Interviewer: A phenylalanine on a helix marks this site, with acidic residues nearby. The target is an HMA domain-containing protein from Hyphomicrobiales, and the binder is a nanobody.

The target sequence is: MLVKLSDPMQREIEATVRLKAGESRVLDVFAVAEEVQLRFQDANVALEDIAALVARLGAQSGCALELDGA

The starting binder is: QVQLVESGGGLVQPGGSLRLSCAASGRRFSKYAYNWVRQPPGKGLEWVSGIRSDGGTTTYADSVEGRFTIIRDNDKKMVYLQMTSLKTEDTAVYYCARTLGLLEDATYEGQGTQVTVSS

Folding the sequences together gives this model.
Amino acid sequence: MLVKLSDPMQREIEATVRLKAGESRVLDVFAVAEEVQLRFQDANVALEDIAALVARLGAQSGCALELDGA
Amino acid sequence: QVQLVESGGGLVQPGGSLRLSCAASGRRFSKYAYNWVRQPPGKGLEWVSGIRSDGGTTTYADSVEGRFTIIRDNDKKMVYLQMTSLKTEDTAVYYCARTLGLLEDATYEGQGTQVTVSS
Repeated sequence: MLVKLSDPMQREIEATVRLKAGESRVLDVFAVAEEVQLRFQDANVALEDIAALVARLGAQSGCALELDGA
Repeated sequence: QVQLVESGGGLVQPGGSLRLSCAASGRRFSKYAYNWVRQPPGKGLEWVSGIRSDGGTTTYADSVEGRFTIIRDNDKKMVYLQMTSLKTEDTAVYYCARTLGLLEDATYEGQGTQVTVSS
């Protein structure tokens, strides 16, 4: 179940996924989610919720998703 | 590759208790949500309970709330479903599912475990 994230967080995730999808055909979901979480230093947001949106957007962008690490 | 192995099912009388186990064999176990879903005889899959990665926030279907408890143990890579006050309506094959976001995207890797509640 997707948790609703703030508009600024959603925009940051969208922008980050768009950038990463342009750089690679494979998206490491949790690595990207951790990167976004770090940039929102004061956000009280669970990594799981960020990662869920990253995965959804990455799949919509046609990326293969890396979910378990290399 | 991730594997989910369910166990702990059996035959039990109404009002009885069972604890189901789900053993996971994947990397990043602690980062995922896990869910129990069940398939009653001749019916489709029905979500039962979920547990988030973020310290164990739990959710339950209305039909089981107050009777079932979902538990995770990140050290052992285990998820449990403690069932009490079982009813004949709880008869089903129970599956563990690893999820990220929507349940519809869940992966079901196990064979499930049969729970039969009968007099």

How should we read the comparisons?

Designer: Every structure and every effect on binding is a computer prediction, not a measurement. Mutations are always in the binder, and each step is compared with the current lead, the best design so far. Numbering runs sequentially along each chain, with no antibody scheme.

Interviewer: Is there any binding benefit from p.Arg27Glu with p.Gly101Leu?

Designer: None. The pair is a predicted liability. In the starting binder, Arg27 hydrogen-bonds to the backbone of target Ala70, and Gly101 makes a backbone-to-backbone hydrogen bond with target Met1. The variant cannot be placed reliably on the target, so neither mutation can be singled out.

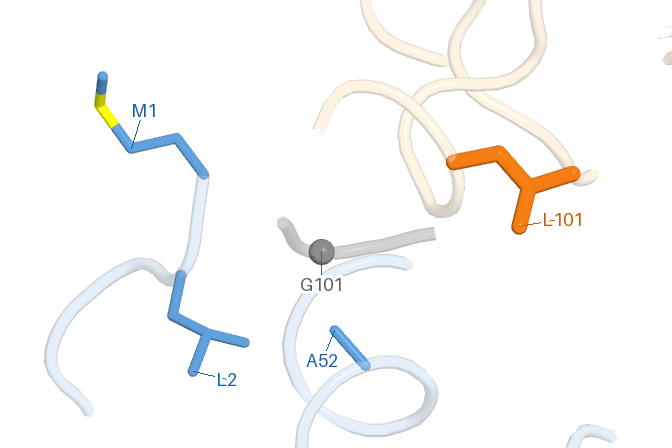
The site of p.Gly101Leu near target Met1, Leu2 and Ala52, with the variant overlaid on the earlier pose, the old residue gray, the new orange and the target blue. Here and below, any dashes link polar atoms that lie close in one sampled model; the text follows the consensus of the predictions, so the two can differ.

Interviewer: Which direction does binding move with p.Leu102Glu and p.Asp105Leu?

Designer: Sharply upward in the prediction, and this becomes the current lead. Binder position 102 gives up packing against target Leu2 and only grazes Met1. Where Asp105 had no stable partner, Leu105 rests against target Leu67, and binder Leu100 adds contact with target Glu48. Burying two leucines together plausibly helps, although the mutations are not separated.

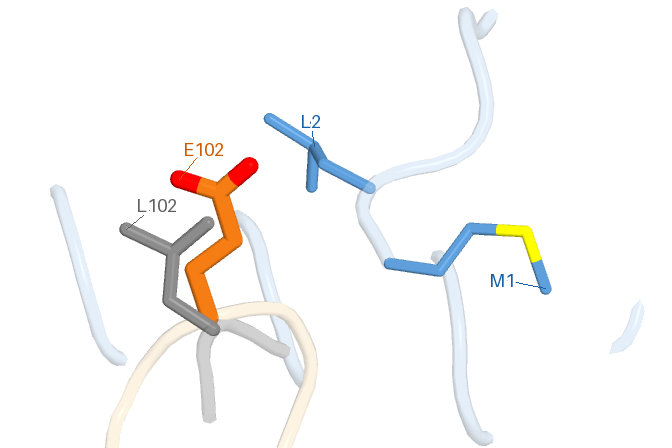
The site of p.Leu102Glu, with target Met1 and Leu2.

Interviewer: Can a variant with p.Arg27Asn and p.Ala33His out-bind the current lead?

Designer: No, it is predicted to fall far short. Binder Arg27 had its hydrogen bond to target Ala70, while Ala33 just brushed target Glu48. Histidine may crowd a space suited to alanine, but there is no trustworthy pose to check that against.

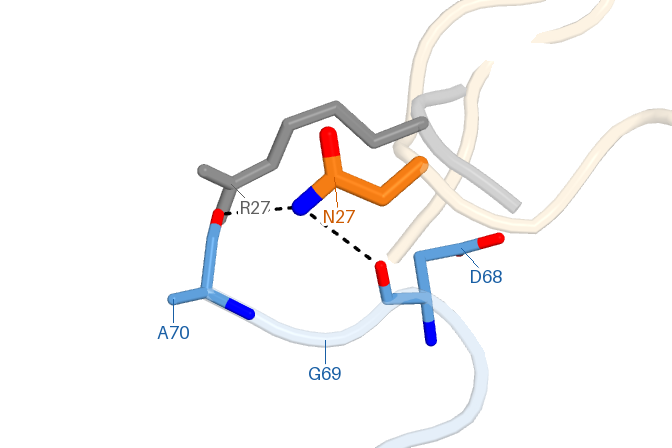
The site of p.Arg27Asn, with target Asp68, Gly69 and Ala70.

Interviewer: Would you expect p.Tyr32Thr with p.Ala33Val to loosen the binder's hold?

Designer: Yes, the modelled hold loosens greatly. Binder Tyr32 lay against target Phe30 and hydrogen-bonded to the Leu67 backbone, and the variant has no dependable pose. Threonine probably cannot replace the ring, though extra bulk at binder position 33 could also be responsible.

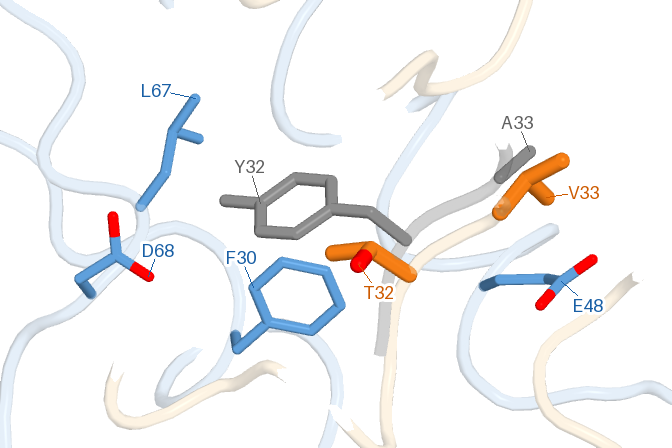
The sites of p.Tyr32Thr and p.Ala33Val, with target Phe30, Glu48, Leu67 and Asp68.

Interviewer: Would p.Ser53Tyr help or hurt the interaction?

Designer: Hurt, and badly, by prediction. Binder Ser53 holds target Glu48 through hydrogen bonds, including a backbone one. With tyrosine, no convincing arrangement emerges, which suggests that this close polar contact has no room for a large ring.

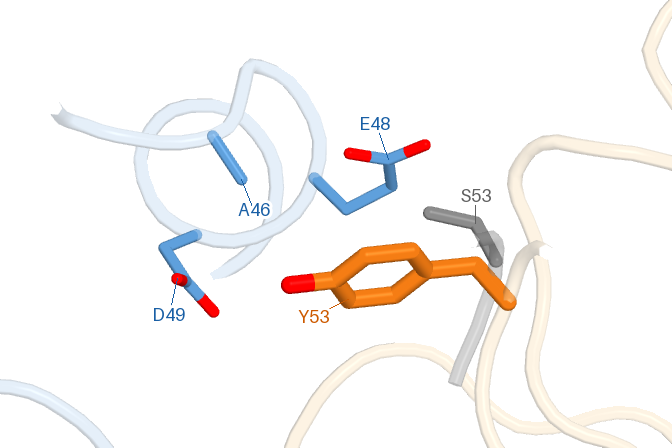
The site of p.Ser53Tyr, with target Ala46, Glu48 and Asp49.

Interviewer: Any binding benefit from p.Lys31His?

Designer: No predicted benefit and no harm, so lysine stays. Histidine still lies against target Phe30 but loses the salt bridge to Glu34. Binder Arg28 switches its own bridge from target Asp28 to Glu34 and adds a hydrogen bond to the Gly69 backbone, which may compensate.

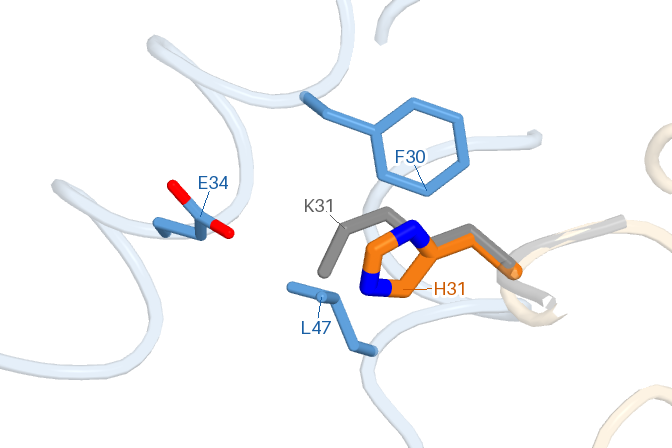
The site of p.Lys31His, with target Phe30, Glu34 and Leu47.

Interviewer: Which way does binding move with p.Leu100Phe?

Designer: Steeply downward, as computed. Leu100 nestles among target Phe30, Glu48, Ala51 and Ala52, all on helices. Phenylalanine keeps Phe30 and Ala52 but shifts toward Ala55 and Leu67. Binder Leu103 gains target Leu2, while binder Leu105 loses target Leu67. The larger ring seems to displace a useful neighbour.

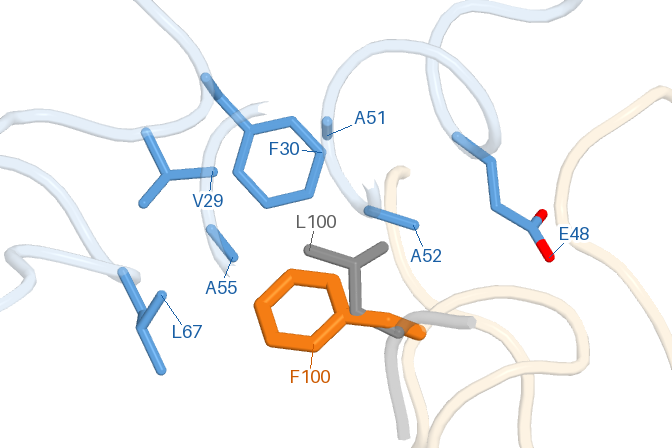
The site of p.Leu100Phe, with target Phe30, Glu48, Ala51, Ala52, Ala55 and Leu67.

Interviewer: Can the p.Leu100Val variant out-bind the current lead?

Designer: No, its predicted binding falls far short. Valine retains target Phe30 and Ala51 but misses Glu48 and Ala52, and binder Leu105 again leaves target Leu67. New polar contacts, including a salt bridge from binder Glu102 to target Arg56, do not rescue it. With larger and smaller side chains both losing, leucine's shape appears to matter.

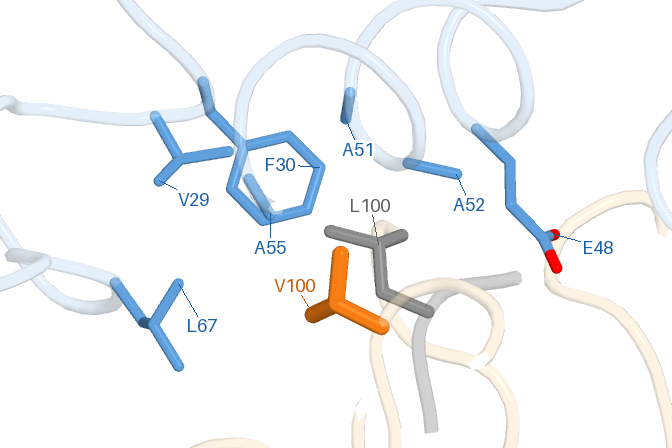
The site of p.Leu100Val, with target Phe30, Glu48, Ala51, Ala52 and Leu67.

Interviewer: Would you expect p.Glu102Tyr to loosen the hold?

Designer: Yes, it loosens in the model, so glutamate stays. Glu102 only skimmed target Met1, and tyrosine finds no lasting contact. So small a difference in contacts does not really explain the loss.

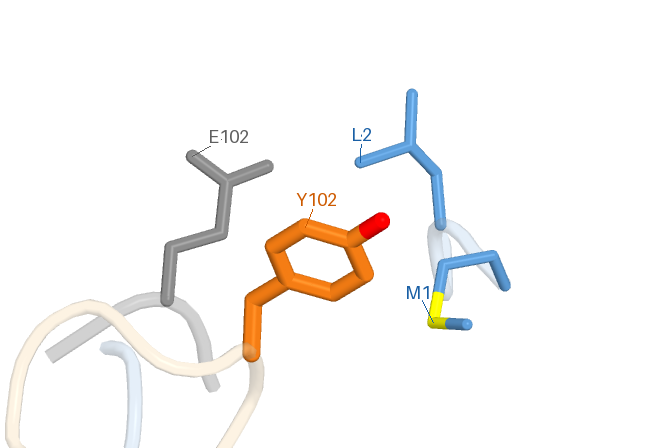
The site of p.Glu102Tyr, with target Met1 and Leu2.

Interviewer: Would p.Tyr32Phe together with p.Glu102Tyr help or hurt?

Designer: Help, the prediction says, and both enter the current lead. Phe32 keeps target Phe30 and trades the hydrogen bond to Leu67 for packing against it. Tyr102 now pairs backbones with target Met1 and leans on Val3. Binder Glu104 gains target Ala52 and a salt bridge to Arg56, while binder Leu100 loses target Glu48. Since Tyr102 alone was unfavorable, removing the hydroxyl at position 32 probably drives the gain, at least in this combination.

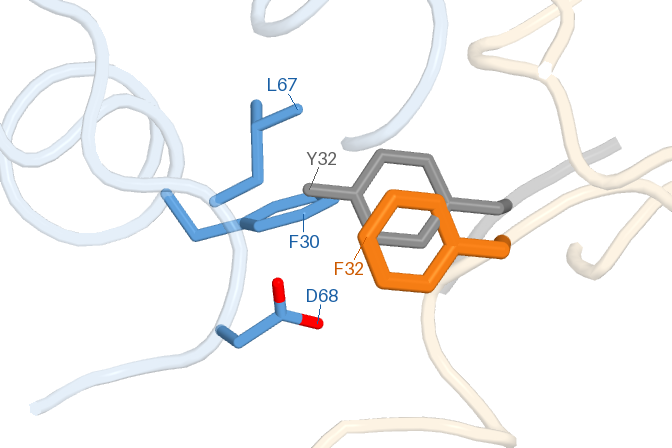
The site of p.Tyr32Phe, with target Phe30, Leu67 and Asp68.

Interviewer: Any binding benefit from p.Gly101Leu with p.Leu105Asn?

Designer: None. Together they are a computed liability. Gly101 scarcely met target Glu48 and Asp49, whereas Leu101 sits against Leu2 and Ala52. But Asn105 abandons leucine's contacts with target Ala55 and Leu67, and binder Tyr102 and Glu104 lose packing too. A polar amide probably suits that greasy patch poorly, though either mutation could contribute.

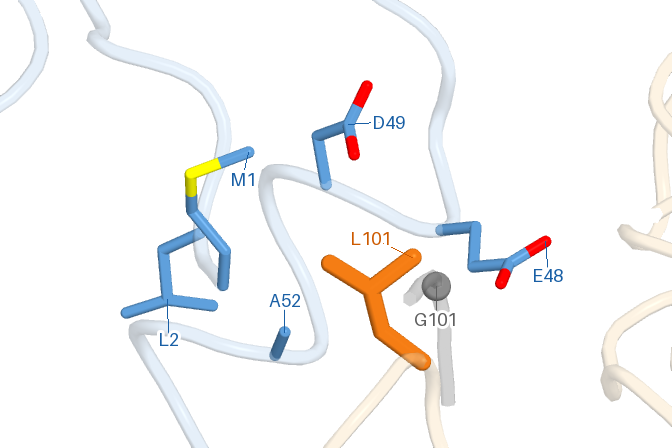
The site of p.Gly101Leu, with target Leu2, Glu48, Asp49 and Ala52.

Interviewer: Which direction does binding take with p.Arg98His?

Designer: Far downward, in the prediction. Arg98 forms a salt bridge with target Asp68, while the shorter, mostly neutral histidine only grazes Leu67. Binder Arg27 and Arg28 pick up backbone hydrogen bonds to target Asp68, but these apparently cannot replace the charge pair.

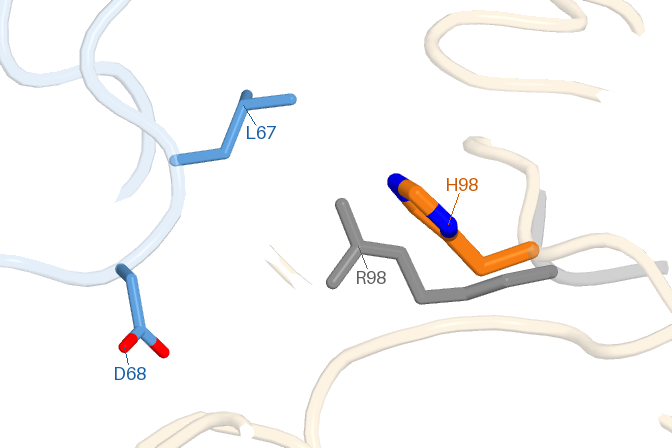
The site of p.Arg98His, with target Leu67 and Asp68.

Interviewer: Can p.Ser53Thr with p.Glu104Asp out-bind the current lead?

Designer: No, it is expected to fall short. Thr53 preserves the hydrogen bonds to target Glu48 and adds packing there. Glu104 reached target Met1, Leu2, Ala52 and Arg56, but Asp104 holds none of them steadily. The charge is the same, so shorter reach is the likelier cause, though it is not isolated.

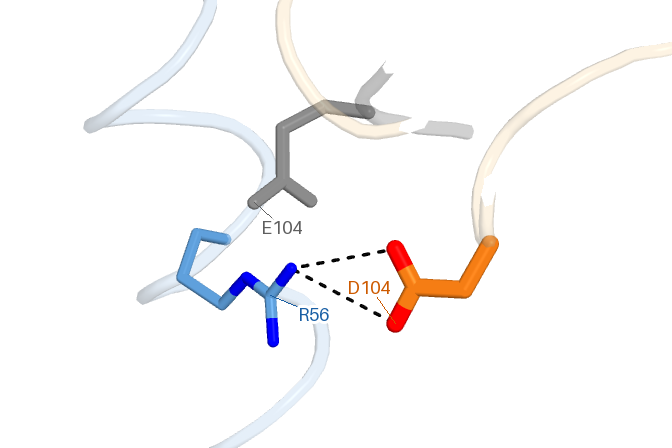
The site of p.Glu104Asp beside target Arg56, with the old binder overlaid on the new pose.

Interviewer: Would you expect p.Arg28Tyr and p.Arg52Tyr to loosen the hold?

Designer: Yes, the predicted hold loosens. Tyr28 still lies against target Phe30 and Asp68 and hydrogen-bonds to Glu34, but the Asp28 salt bridge goes. Arg52 bridged target Glu48 and Asp49, whereas Tyr52 has no stable partner. Binder Lys31 also swings from target Glu34 to Glu48. Removing positive charges plausibly costs binding on so acidic a surface.

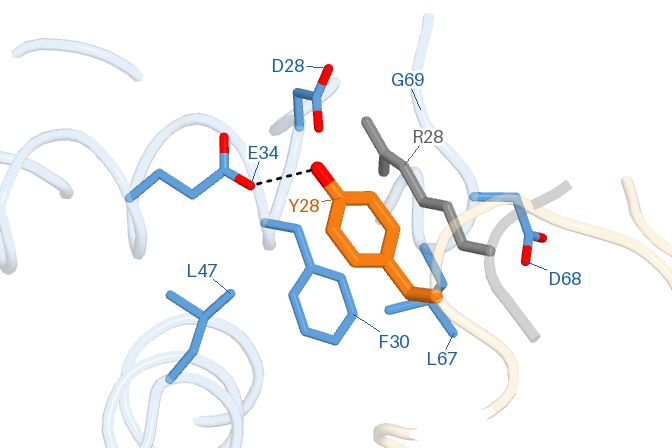
The site of p.Arg28Tyr, with target Asp28, Phe30, Glu34 and Asp68.

Interviewer: Would p.Tyr102Asp help or hurt?

Designer: Help, as modelled, and it joins the current lead. Tyrosine's contact with target Val3 goes, but aspartate both hydrogen-bonds to the Met1 backbone and packs against that residue. Binder Leu103 gains target Ala55, although binder Glu104 loses its Ala52 contact and Arg56 bridge on the target. A short hydrogen-bond acceptor may fit the start of the target chain more neatly.

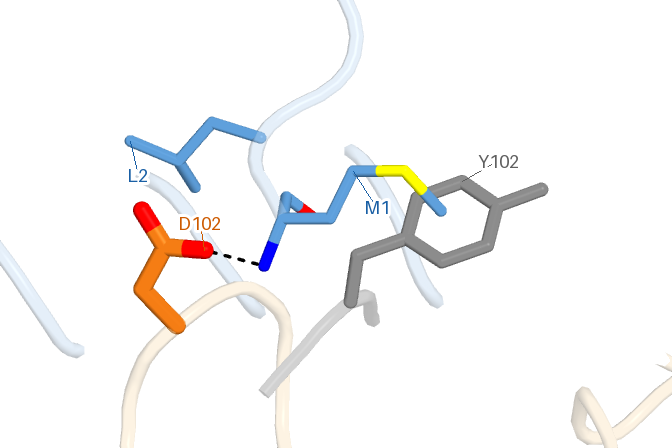
The site of p.Tyr102Asp beside target Met1 and Leu2, with the old binder overlaid on the new pose.

Interviewer: Any binding benefit from p.Arg27Val with p.Phe32Trp?

Designer: None. The prediction makes it a liability. Arg27 by now only brushes target Asp68, Gly69 and Ala70, and valine brushes just Asp68. Trp32 meets target Phe30 and Leu67 as phenylalanine did, so the contacts offer little explanation.

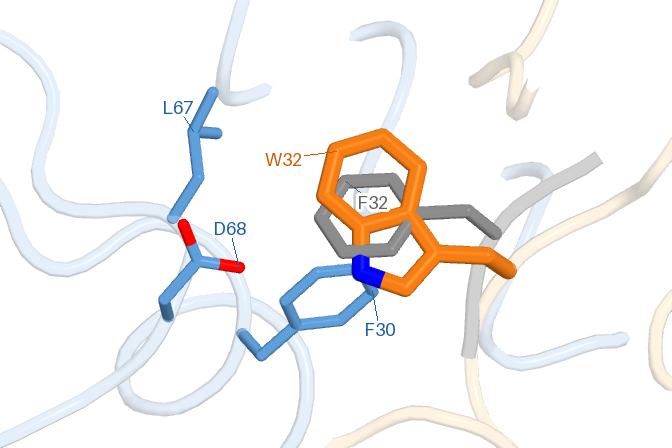
The site of p.Phe32Trp in the paired variant, with target Phe30, Leu67 and Asp68.

Interviewer: Which direction does binding move with p.Phe32Trp alone?

Designer: Downward, by prediction, so phenylalanine stays. The ring keeps the same partners, and binder Leu100 even regains target Glu48. Tryptophan is therefore enough to cause a loss, perhaps through a poorer fit that the contacts do not reveal.

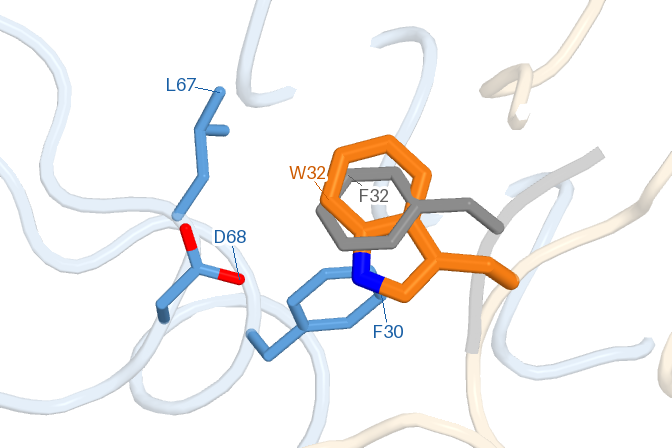
The site of p.Phe32Trp alone, with target Phe30, Leu67 and Asp68.

Interviewer: Which design comes out best overall?

Designer: The one carrying p.Tyr32Phe, p.Leu102Asp and p.Asp105Leu relative to the start. Its predicted binding is far better, and its interface is modelled with confidence.

Its sequence is: QVQLVESGGGLVQPGGSLRLSCAASGRRFSKFAYNWVRQPPGKGLEWVSGIRSDGGTTTYADSVEGRFTIIRDNDKKMVYLQMTSLKTEDTAVYYCARTLGDLELATYEGQGTQVTVSS

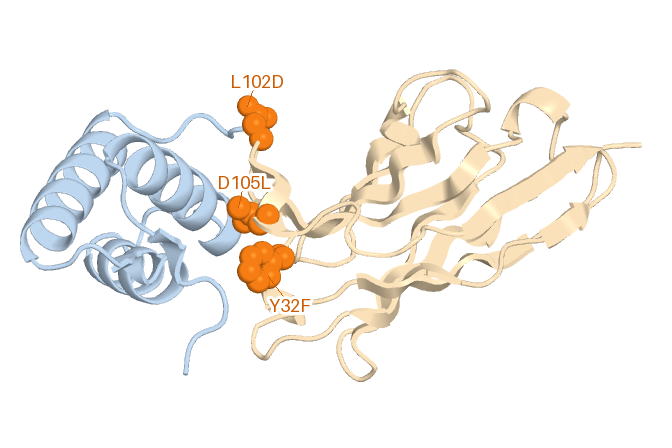
The whole final complex, with the target pale blue, the binder pale orange and side chains that differ from the start as orange spheres.

Interviewer: So what does this target want from a binder?

Designer: The predictions favor a closely fitted hydrophobic core. Binder Phe32 covers target Phe30 and Leu67, and binder Leu100 fits against target Phe30, Ala51 and Ala52. Binder Leu105 extends that core at target Leu67, with binder Leu103 against target Ala55 and Arg56.

Around it, they favor positive side chains facing the target's acids: binder Arg98 to Asp68, Arg28 to Asp28, and Arg52 to Glu48 and Asp49. Of these, only Arg98 is tested alone. Binder Lys31 is more forgiving and tolerates histidine. Small polar residues complete the interface, with binder Ser53 at target Glu48 and binder Asp102 at target Met1.

On the binder, the predictions argue against phenylalanine or valine at 100, tryptophan at 32, tyrosine at 53 and histidine at 98. Enlarging Ala33 or Gly101, replacing Arg27 and shortening Glu104 also look risky, though that evidence comes only from paired mutations.